The target was a bacterial DUF433 domain-containing protein.

Target sequence: MSQPLLERITVNPAIFGGKPIIRGRRLAVEHILGMLAAGDTPETILQGYDWLEPADIQACLAFPTRQT

Starting nanobody, numbered sequentially along the chain: QVQLVESGGGSVQAGGSLRLSCAASGRPHILIAMAWFRQAPGKERENVAVIELHYGNTYYAESVKGRFTISRDNAKNTVYLQMNSLKPEDTAVYYCAADNGKYTDIYIEEAYKYWGQGTQVTVSS

Predicted starting complex, target first:
């Protein structure tokens, strides 16, 4: 059974002003997307964060971003 | 994966100022927050200041508020601690530390994965 990926993305007003974060921790969707844009692979990102899971990165890529 | 190197420590008279630097190398872009801790002789290591690297929020221990300022230079991957109005009780080894987002409480040692070797600050009366 797959779980909805976007449930991995949470919001906490006390963390980064309520920006989208991964499973309640101090790592934002923006951080992951920035690393990918800088050329990191999913594998090297996971090596830097021992608590992070491959599905978390997929959730970041699927997460809609808005500029308003 | 990340190395932290402190510099700028030394001796000053009470009321003086020092600026500490912490340069990050290796993979500094994976860092989420950086902090300064200090340990005085016979005491436990304590948080002094924290800066969130991407959003710029800063936090300070009550004992240093108004006297110390943490800042960063993103182009140099370096964090600074400007210490003004120094007191003898500020005498300690100052450590730079960096986290990778695992813990929500960023004021405790356990939140920080990467540590420098420390730099001595001595404030004489």
């Amino acid at each position: 059974m797959s779980q909805p990926l976007l449930e991995r993305i949470t919001v906490n007003p006390a963390i980064f002003g309520g920006k989208p974060i991964i499973r309640g921790r101090r790592l934002a969707v923006e951080h992951i997307l920035g690393m990918l844009a800088a050329g990191d692979t999913p594998e090297t990102i996971l090596q830097g964060y021992d608590w992070l899971e491959p599905a978390d990165i997929q959730a970041c890529l699927a997460f809609p971003t808005r500029q308003t | 994966q990340v190395q932290l190197v402190e510099s700028g420590g030394g001796s000053v008279q009470a009321g003086g100022s020092l600026r500490l630097s912490c340069a990050a190398s290796g993979r500094p872009h994976i860092l989420i927050a950086m902090a300064w801790f200090r340990q005085a002789p016979g005491k436990e290591r304590e948080n002094v200041a924290v800066i969130e690297l991407h959003y710029g929020n800063t936090y300070y221990a009550e004992s240093v508020k108004g006297r110390f300022t943490i800042s960063r230079d993103n182009a140099k991957n370096t964090v600074y601690l400007q210490m003004n109005s120094l007191k003898p009780e500020d005498t300690a080894v100052y450590y730079c530390a960096a986290d990778n987002g695992k813990y929500t409480d960023i004021y405790i040692e356990e939140a920080y994965k990467y540590w420098g070797q420390g730099t001595q600050v001595t404030v004489s009366s």

All structures and binding outcomes described here were computed, not measured.

## Variant 1: N100Y+G101N

Before these CDR3 swaps, binder N100 rested against target Y49, and binder G101 shared a backbone-to-backbone hydrogen bond with target R26. When modeled, N100Y+G101N appeared to impair binding severely. No reliable pose emerged. Added bulk may have crowded the backbone pairing, although the swaps were not separated.

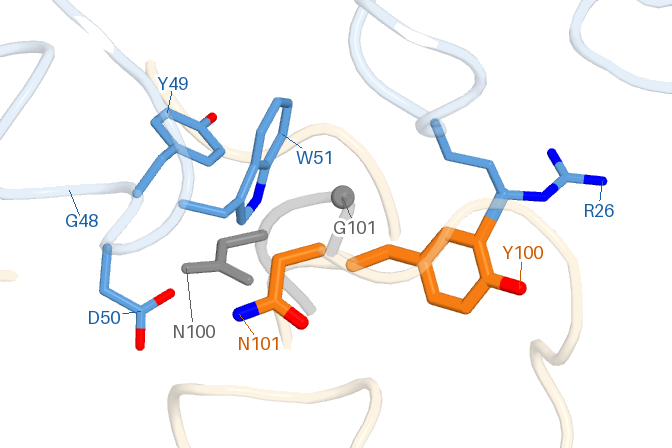
N100Y+G101N near target R26, Y49 and W51, with old side chains gray, new ones orange and target residues blue. Throughout, dashed lines are the polar contacts of just the one model drawn; a bond that most other predictions lack is treated as absent in the text.

## Variant 2: Y59H+T104S

Binder Y59 in CDR2 had no stable target contact, while T104 in CDR3 lay against target I15. The variant was predicted to bind about as well as its parent, still the starting design. H59 also lacked a partner, and S104 only grazed target I15, G24 and R26, suggesting that threonine's packing contributed little.

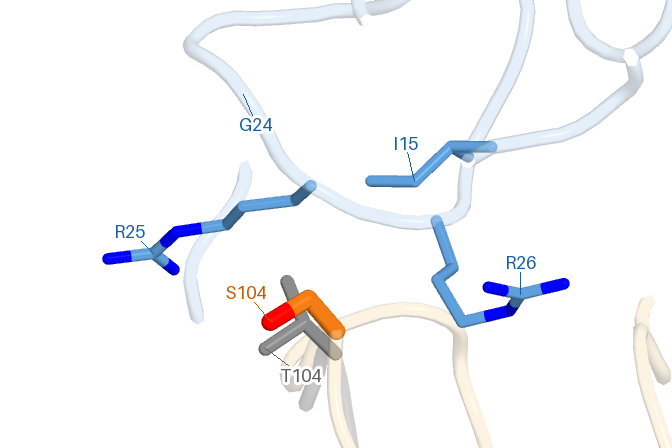
T104S beside target I15, G24 and R26.

## Variant 3: N100M

This swap replaced the CDR3 asparagine lying against target Y49. In the N100M variant, the modeled interaction was roughly preserved. Methionine contacted target G48 and Y49, hydrogen-bonding to the latter through its backbone. Binder Q1, R27 and I30 lost hydrogen bonds, possibly offsetting the gains.

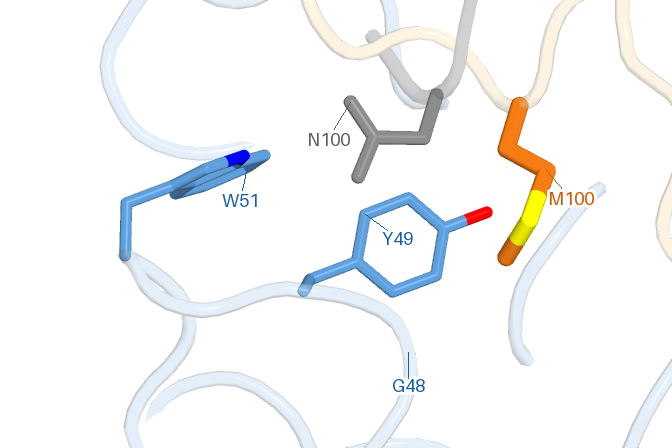
N100M beside target G48, Y49 and W51.

## Variant 4: G101D

Binder G101 had paired its backbone with that of target R26. Versus the parent, G101D was predicted to be a far weaker binder. It could not be placed reliably on the target. The close backbone approach probably left no room for a side chain, or required a conformation favored by glycine.

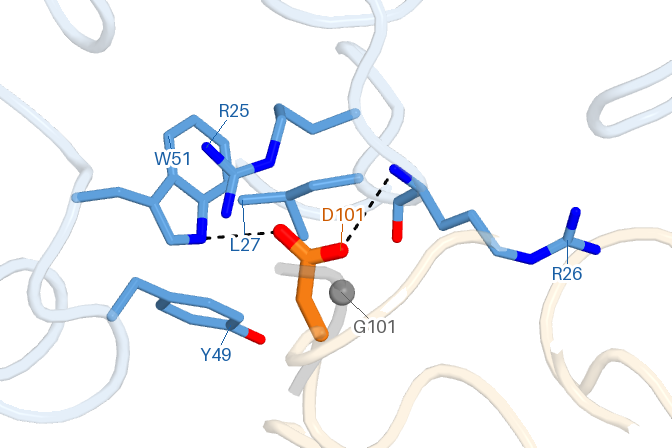
G101D near target R26, L27, Y49 and W51.

## Variant 5: N100H+T104V

Binder N100 and T104 had touched target Y49 and I15, respectively. With N100H+T104V applied, binding was expected to stay about level. Both contacts survived, and H100 added hydrogen bonds to target D50 and, through its backbone, W51. Such polar bonds may have done little more than replace bonds to water.

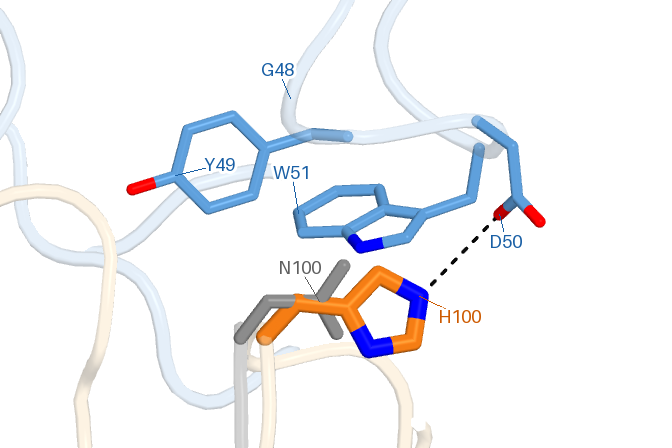
N100H beside target Y49, D50 and W51.

## Variant 6: H54M+Y55F

In CDR2, H54 had packed against and hydrogen-bonded to target H31. Binder Y55 had touched target F16, K19, E30 and H31, hydrogen-bonding to E30. When modeled, H54M+Y55F appeared to enhance binding, and it became the parent. M54 lay against the target's helical E30 and H31, while F55 kept the ring contacts and added target A28. Nonpolar packing apparently outweighed the lost hydrogen bonds, though neither swap could be credited alone.

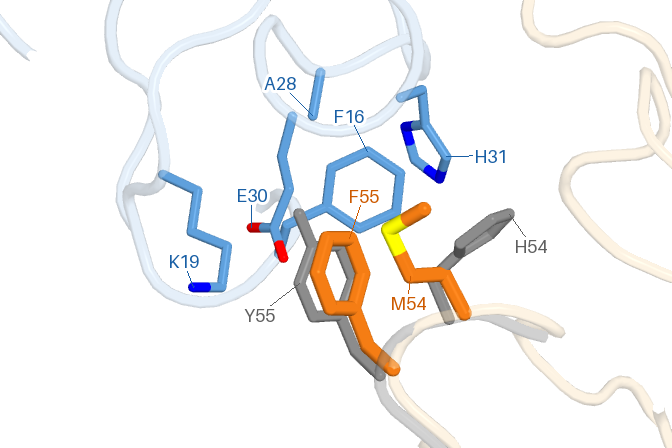
H54M+Y55F beside target F16, K19, A28, E30 and H31.

## Variant 7: I32S

Binder I32 in CDR1 had nestled against target L27 and H31. The prediction for I32S was that it bound less well. Serine hydrogen-bonded to the backbone of target R26, but the old packing disappeared, and binder E52 lost contact with target F16. A small polar residue probably suited this partly hydrophobic site poorly.

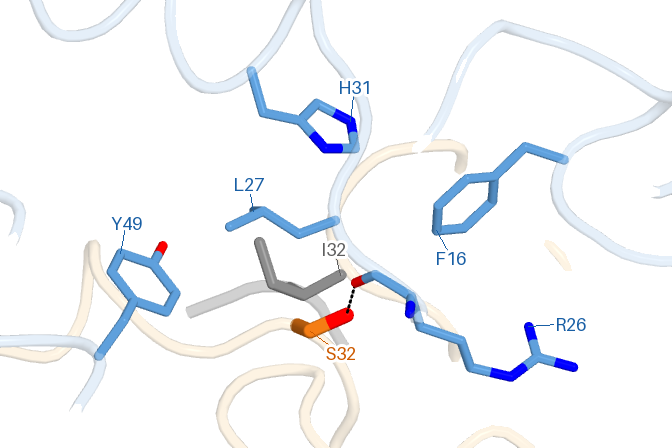
I32S among target F16, R26, L27 and H31.

## Variant 8: I32V+I106P

Binder I32 had contacted target L27 and H31, and I106 in CDR3 had leaned on target R26. In this variant, the computed interaction was weakened. V32 only brushed its target neighbors, while P106 kept the R26 contact. Looser packing or proline's backbone constraint could have been responsible.

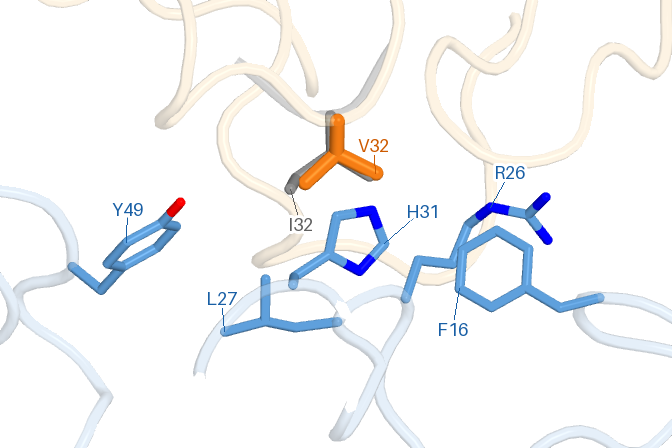
I32V among target F16, R26, L27 and H31.

## Variant 9: I32V+K102E

Binder I32 again started against target L27 and H31, with CDR3 residue K102 against target W51. Versus the parent, I32V+K102E was predicted to be the stronger binder, and both swaps were carried forward. V32 again made only glancing contact. E102 retained the W51 packing despite the like charge of nearby target D50, which gained a salt bridge to binder K113. That bridge may have helped. Comparison with variant 8 favored K102E over I106P as valine's companion, but left valine's own effect unresolved.

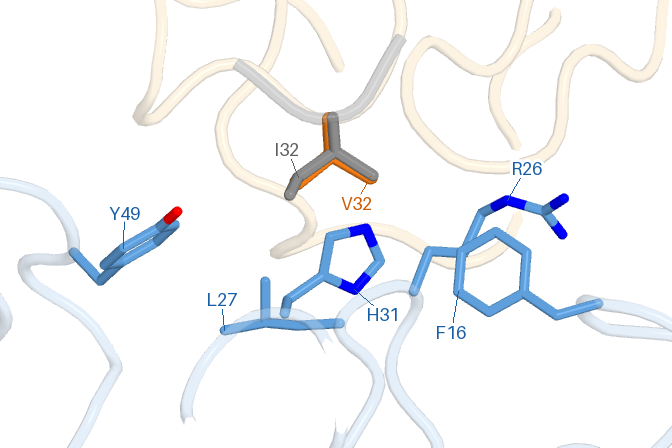
I32V with target F16, R26, L27, H31 and Y49.

## Variant 10: F55Q+G101D

Binder F55 had covered target F16, K19, A28 and E30, while binder G101 held the backbone of target R26. With both swaps applied, binding was expected to fall sharply. No dependable pose was found. G101D had done the same alone, so the cost of removing the ring remained unknown.

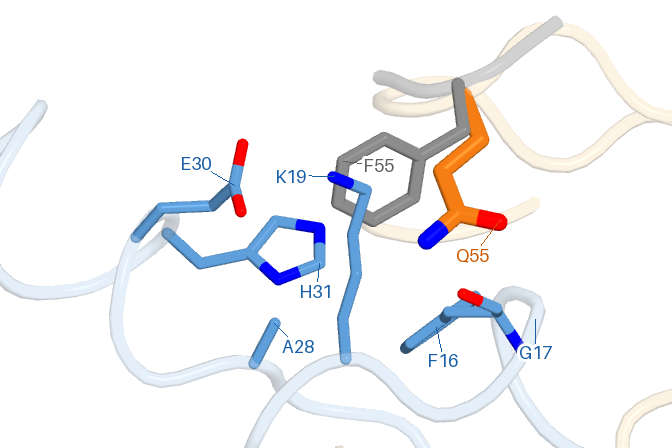
F55Q, overlaid on the parent's pose, near target F16, K19, A28 and E30.

## Variant 11: A33D

Binder A33 in CDR1 had made no lasting contact with the target. When modeled, A33D appeared to enhance binding, and it became the parent. Aspartate formed a salt bridge with target R26, already paired with binder E52, and binder V32 settled against target F16 and R26. Extra negative charge beside the arginine probably explained the gain.

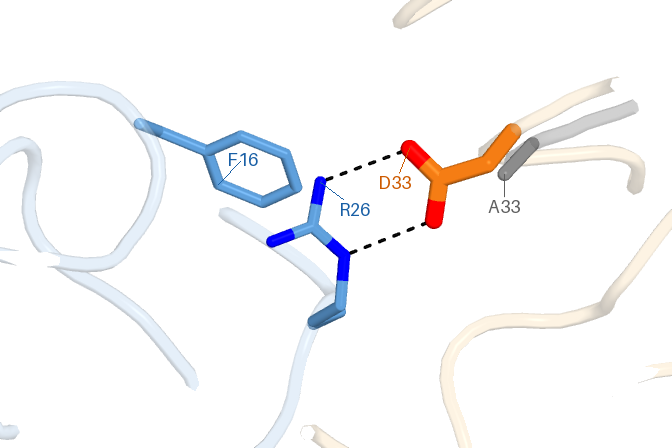
A33D beside target F16 and R26.

## Variant 12: M54G+E102D

Binder M54 had rested on target E30 and H31, and binder E102 on target W51. This variant was predicted to bind far less well. G54 had no stable contact, while D102 hydrogen-bonded to W51 instead of packing against it and remained near target D50. Lost packing at either site plausibly contributed.

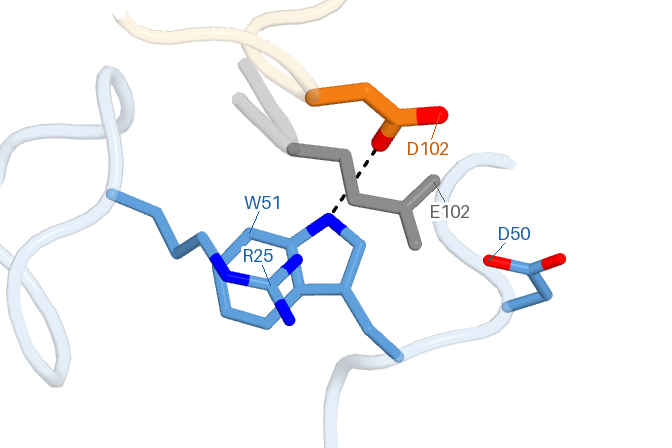
E102D beside target R25, D50 and W51.

## Variant 13: D33Y+E52L

Binder D33 and CDR2 residue E52 had both formed salt bridges with target R26, and E52 also touched target F16. In this variant, the modeled interaction was greatly weakened. No trustworthy pose remained, probably because neither replacement could complement the arginine's charge.

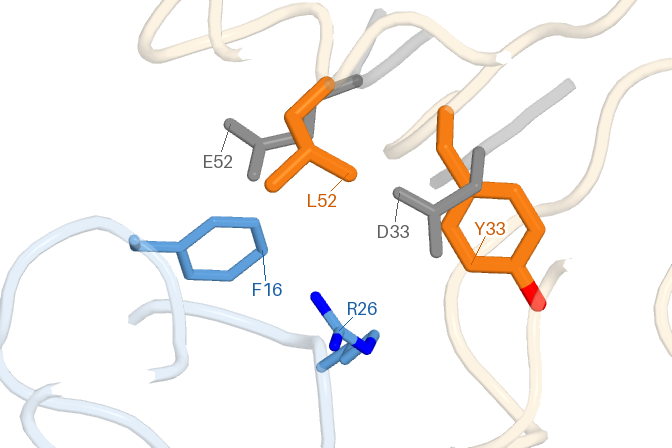
D33Y+E52L near target F16 and R26.

## Variant 14: I30F+E102D

Binder I30 in CDR1 had packed against target G48 and Y49, and binder E102 against target W51. Versus the parent, the variant was computed to be much the weaker binder. F30 packed instead against target M35 and D40, D102 scarcely reached W51, and binder G101 lost its backbone bond to target R26. The larger ring may have displaced the loops, but E102D also featured in the large drop in variant 12.

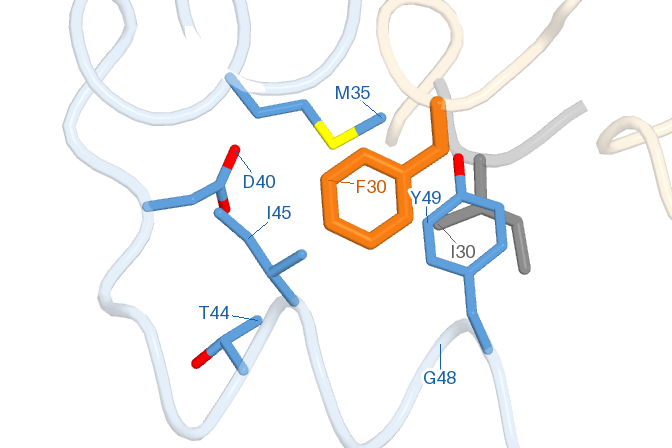
I30F among target M35, D40, G48 and Y49.

## Variant 15: R27Y+N100G

Binder R27 in CDR1 had hydrogen-bonded to the backbone of target T44, and binder N100 had touched target Y49. With R27Y+N100G applied, binding was expected to drop steeply. Y27 packed against target D40 and T44 and hydrogen-bonded to D40, while G100 barely reached Y49. The tyrosine contacts apparently could not offset the loss of arginine, a looser CDR3, or both.

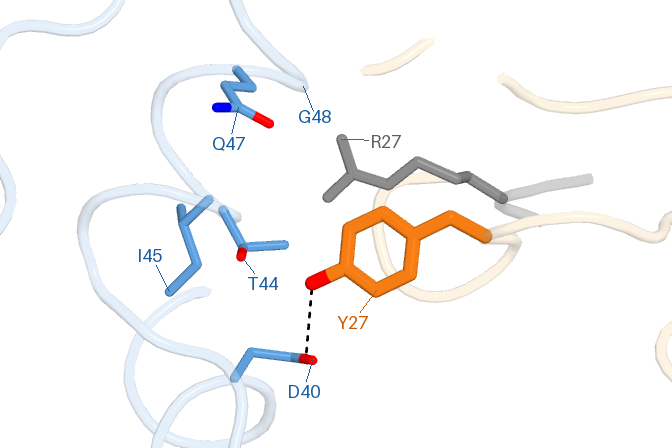
R27Y beside target D40 and T44.

## Variant 16: R27L+G101F

Binder R27 and G101 had bonded to the backbones of target T44 and R26, respectively. When modeled, the pair of swaps appeared to impair binding severely. L27 found no steady partner. F101 packed against target Y49 and W51 without the R26 bond, and binder I30 moved from target G48 and Y49 to G34 and M35. The ring seemed to gain contacts by displacing existing ones.

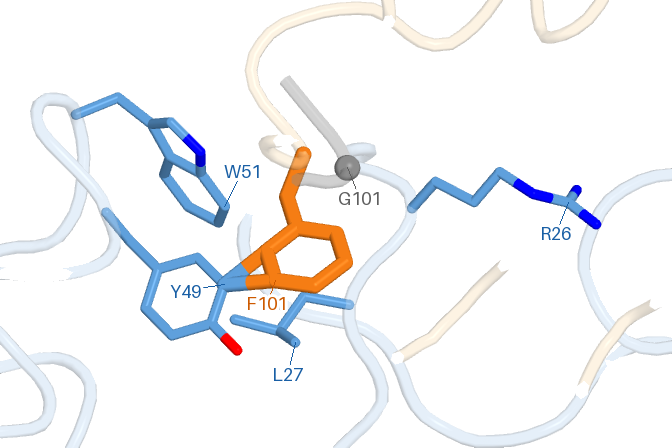
G101F among target R26, L27, Y49 and W51.

## Variant 17: H29R+D33P

In CDR1, H29 had lain against target M35, and D33 had paired with target R26. The prediction for this variant was much poorer binding. R29 only skimmed target A38 and D40, and P33 made no stable contact. Losing the salt bridge probably mattered, given variant 11, although proline's rigidity or H29R could also have contributed.

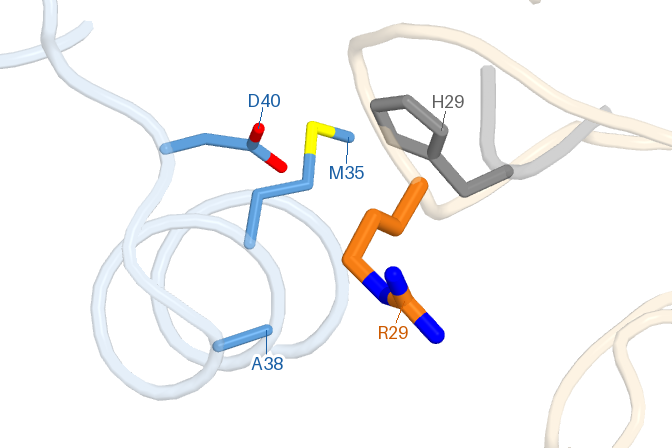
H29R near target M35, A38 and D40.

## Variant 18: E52D+T104A

Binder E52 had touched target F16 and bridged to R26, while binder T104 lay against target I15. In this variant, the predicted interaction was about preserved, and the parent was retained. D52 kept the F16 contact but lost the salt bridge, and A104 hardly touched the target. Binder D33 now also packed against target R26, perhaps compensating.

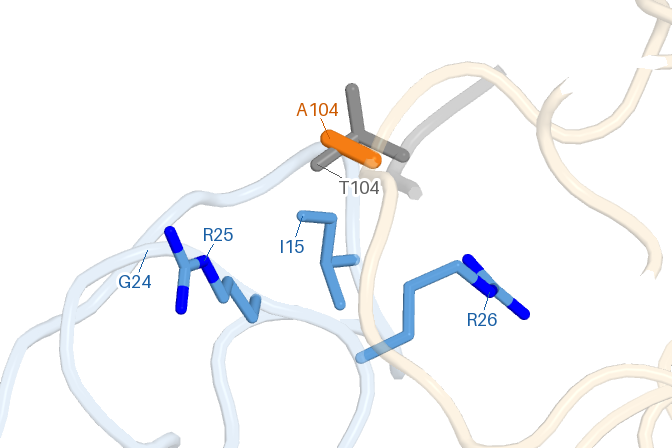
T104A beside target I15, G24 and R26.

## Variant 19: H29S+F55Y

Binder H29 had contacted target M35, and binder F55 had covered target F16, K19, A28, E30 and H31. Versus the parent, H29S+F55Y was predicted to be the stronger binder, and both swaps were kept. The S29 backbone hydrogen-bonded to target H31, Y55 regained its bond to target E30, and binder R27 formed a salt bridge with target D40. These polar contacts probably helped, though the swaps' contributions were not separated.

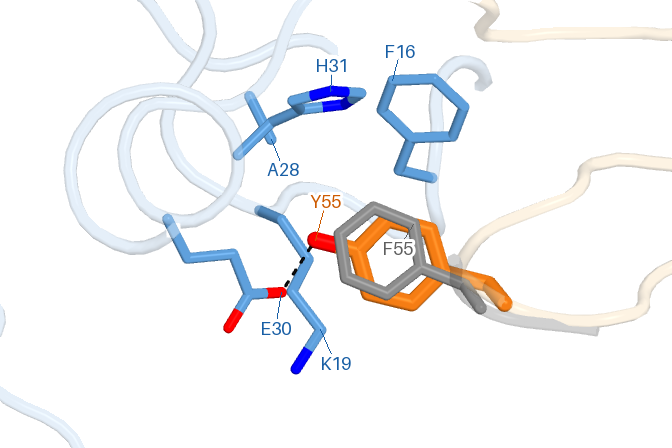
F55Y beside target F16, K19, A28 and E30.

## Final design

Variant 19 was the best overall and was predicted to bind far better than the starting nanobody. It carried H29S+I32V+A33D+H54M+K102E, with position 55 restored to tyrosine.

Final sequence: QVQLVESGGGSVQAGGSLRLSCAASGRPSILVDMAWFRQAPGKERENVAVIELMYGNTYYAESVKGRFTISRDNAKNTVYLQMNSLKPEDTAVYYCAADNGEYTDIYIEEAYKYWGQGTQVTVSS

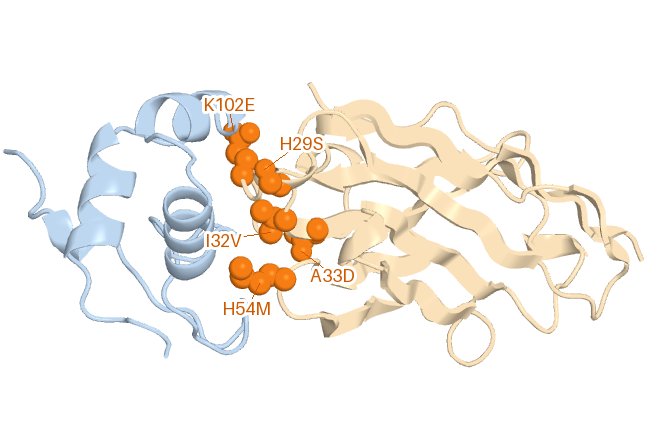
The final complex, with the target pale blue, the binder pale orange and side chains differing from the start as orange spheres.

## What the predictions favored

The predictions favored a binder organized around target R26, with glycine at binder position 101 pairing with its backbone and aspartate at 33 complementing its charge. With D33 present, either acid appeared acceptable at binder position 52. Binder M54 and an aromatic residue at 55 covered the region around target F16, E30 and H31. Binder I30 and N100 held target Y49, E102 reached target W51, and the basic R27 and K113 paired with target D40 and D50. The best design also had a small residue at 29 and an aliphatic one at 32.

Binder position 104 tolerated several small side chains, and 100 accepted methionine or histidine. The clearest changes to avoid were replacing G101 and placing serine at 32. On the less specific evidence of paired swaps, the predictions also disfavored removing both acids near target R26, shortening binder residues 54 and 102, or replacing R27, along with phenylalanine at 30, glycine at 100 and proline at 33 or 106.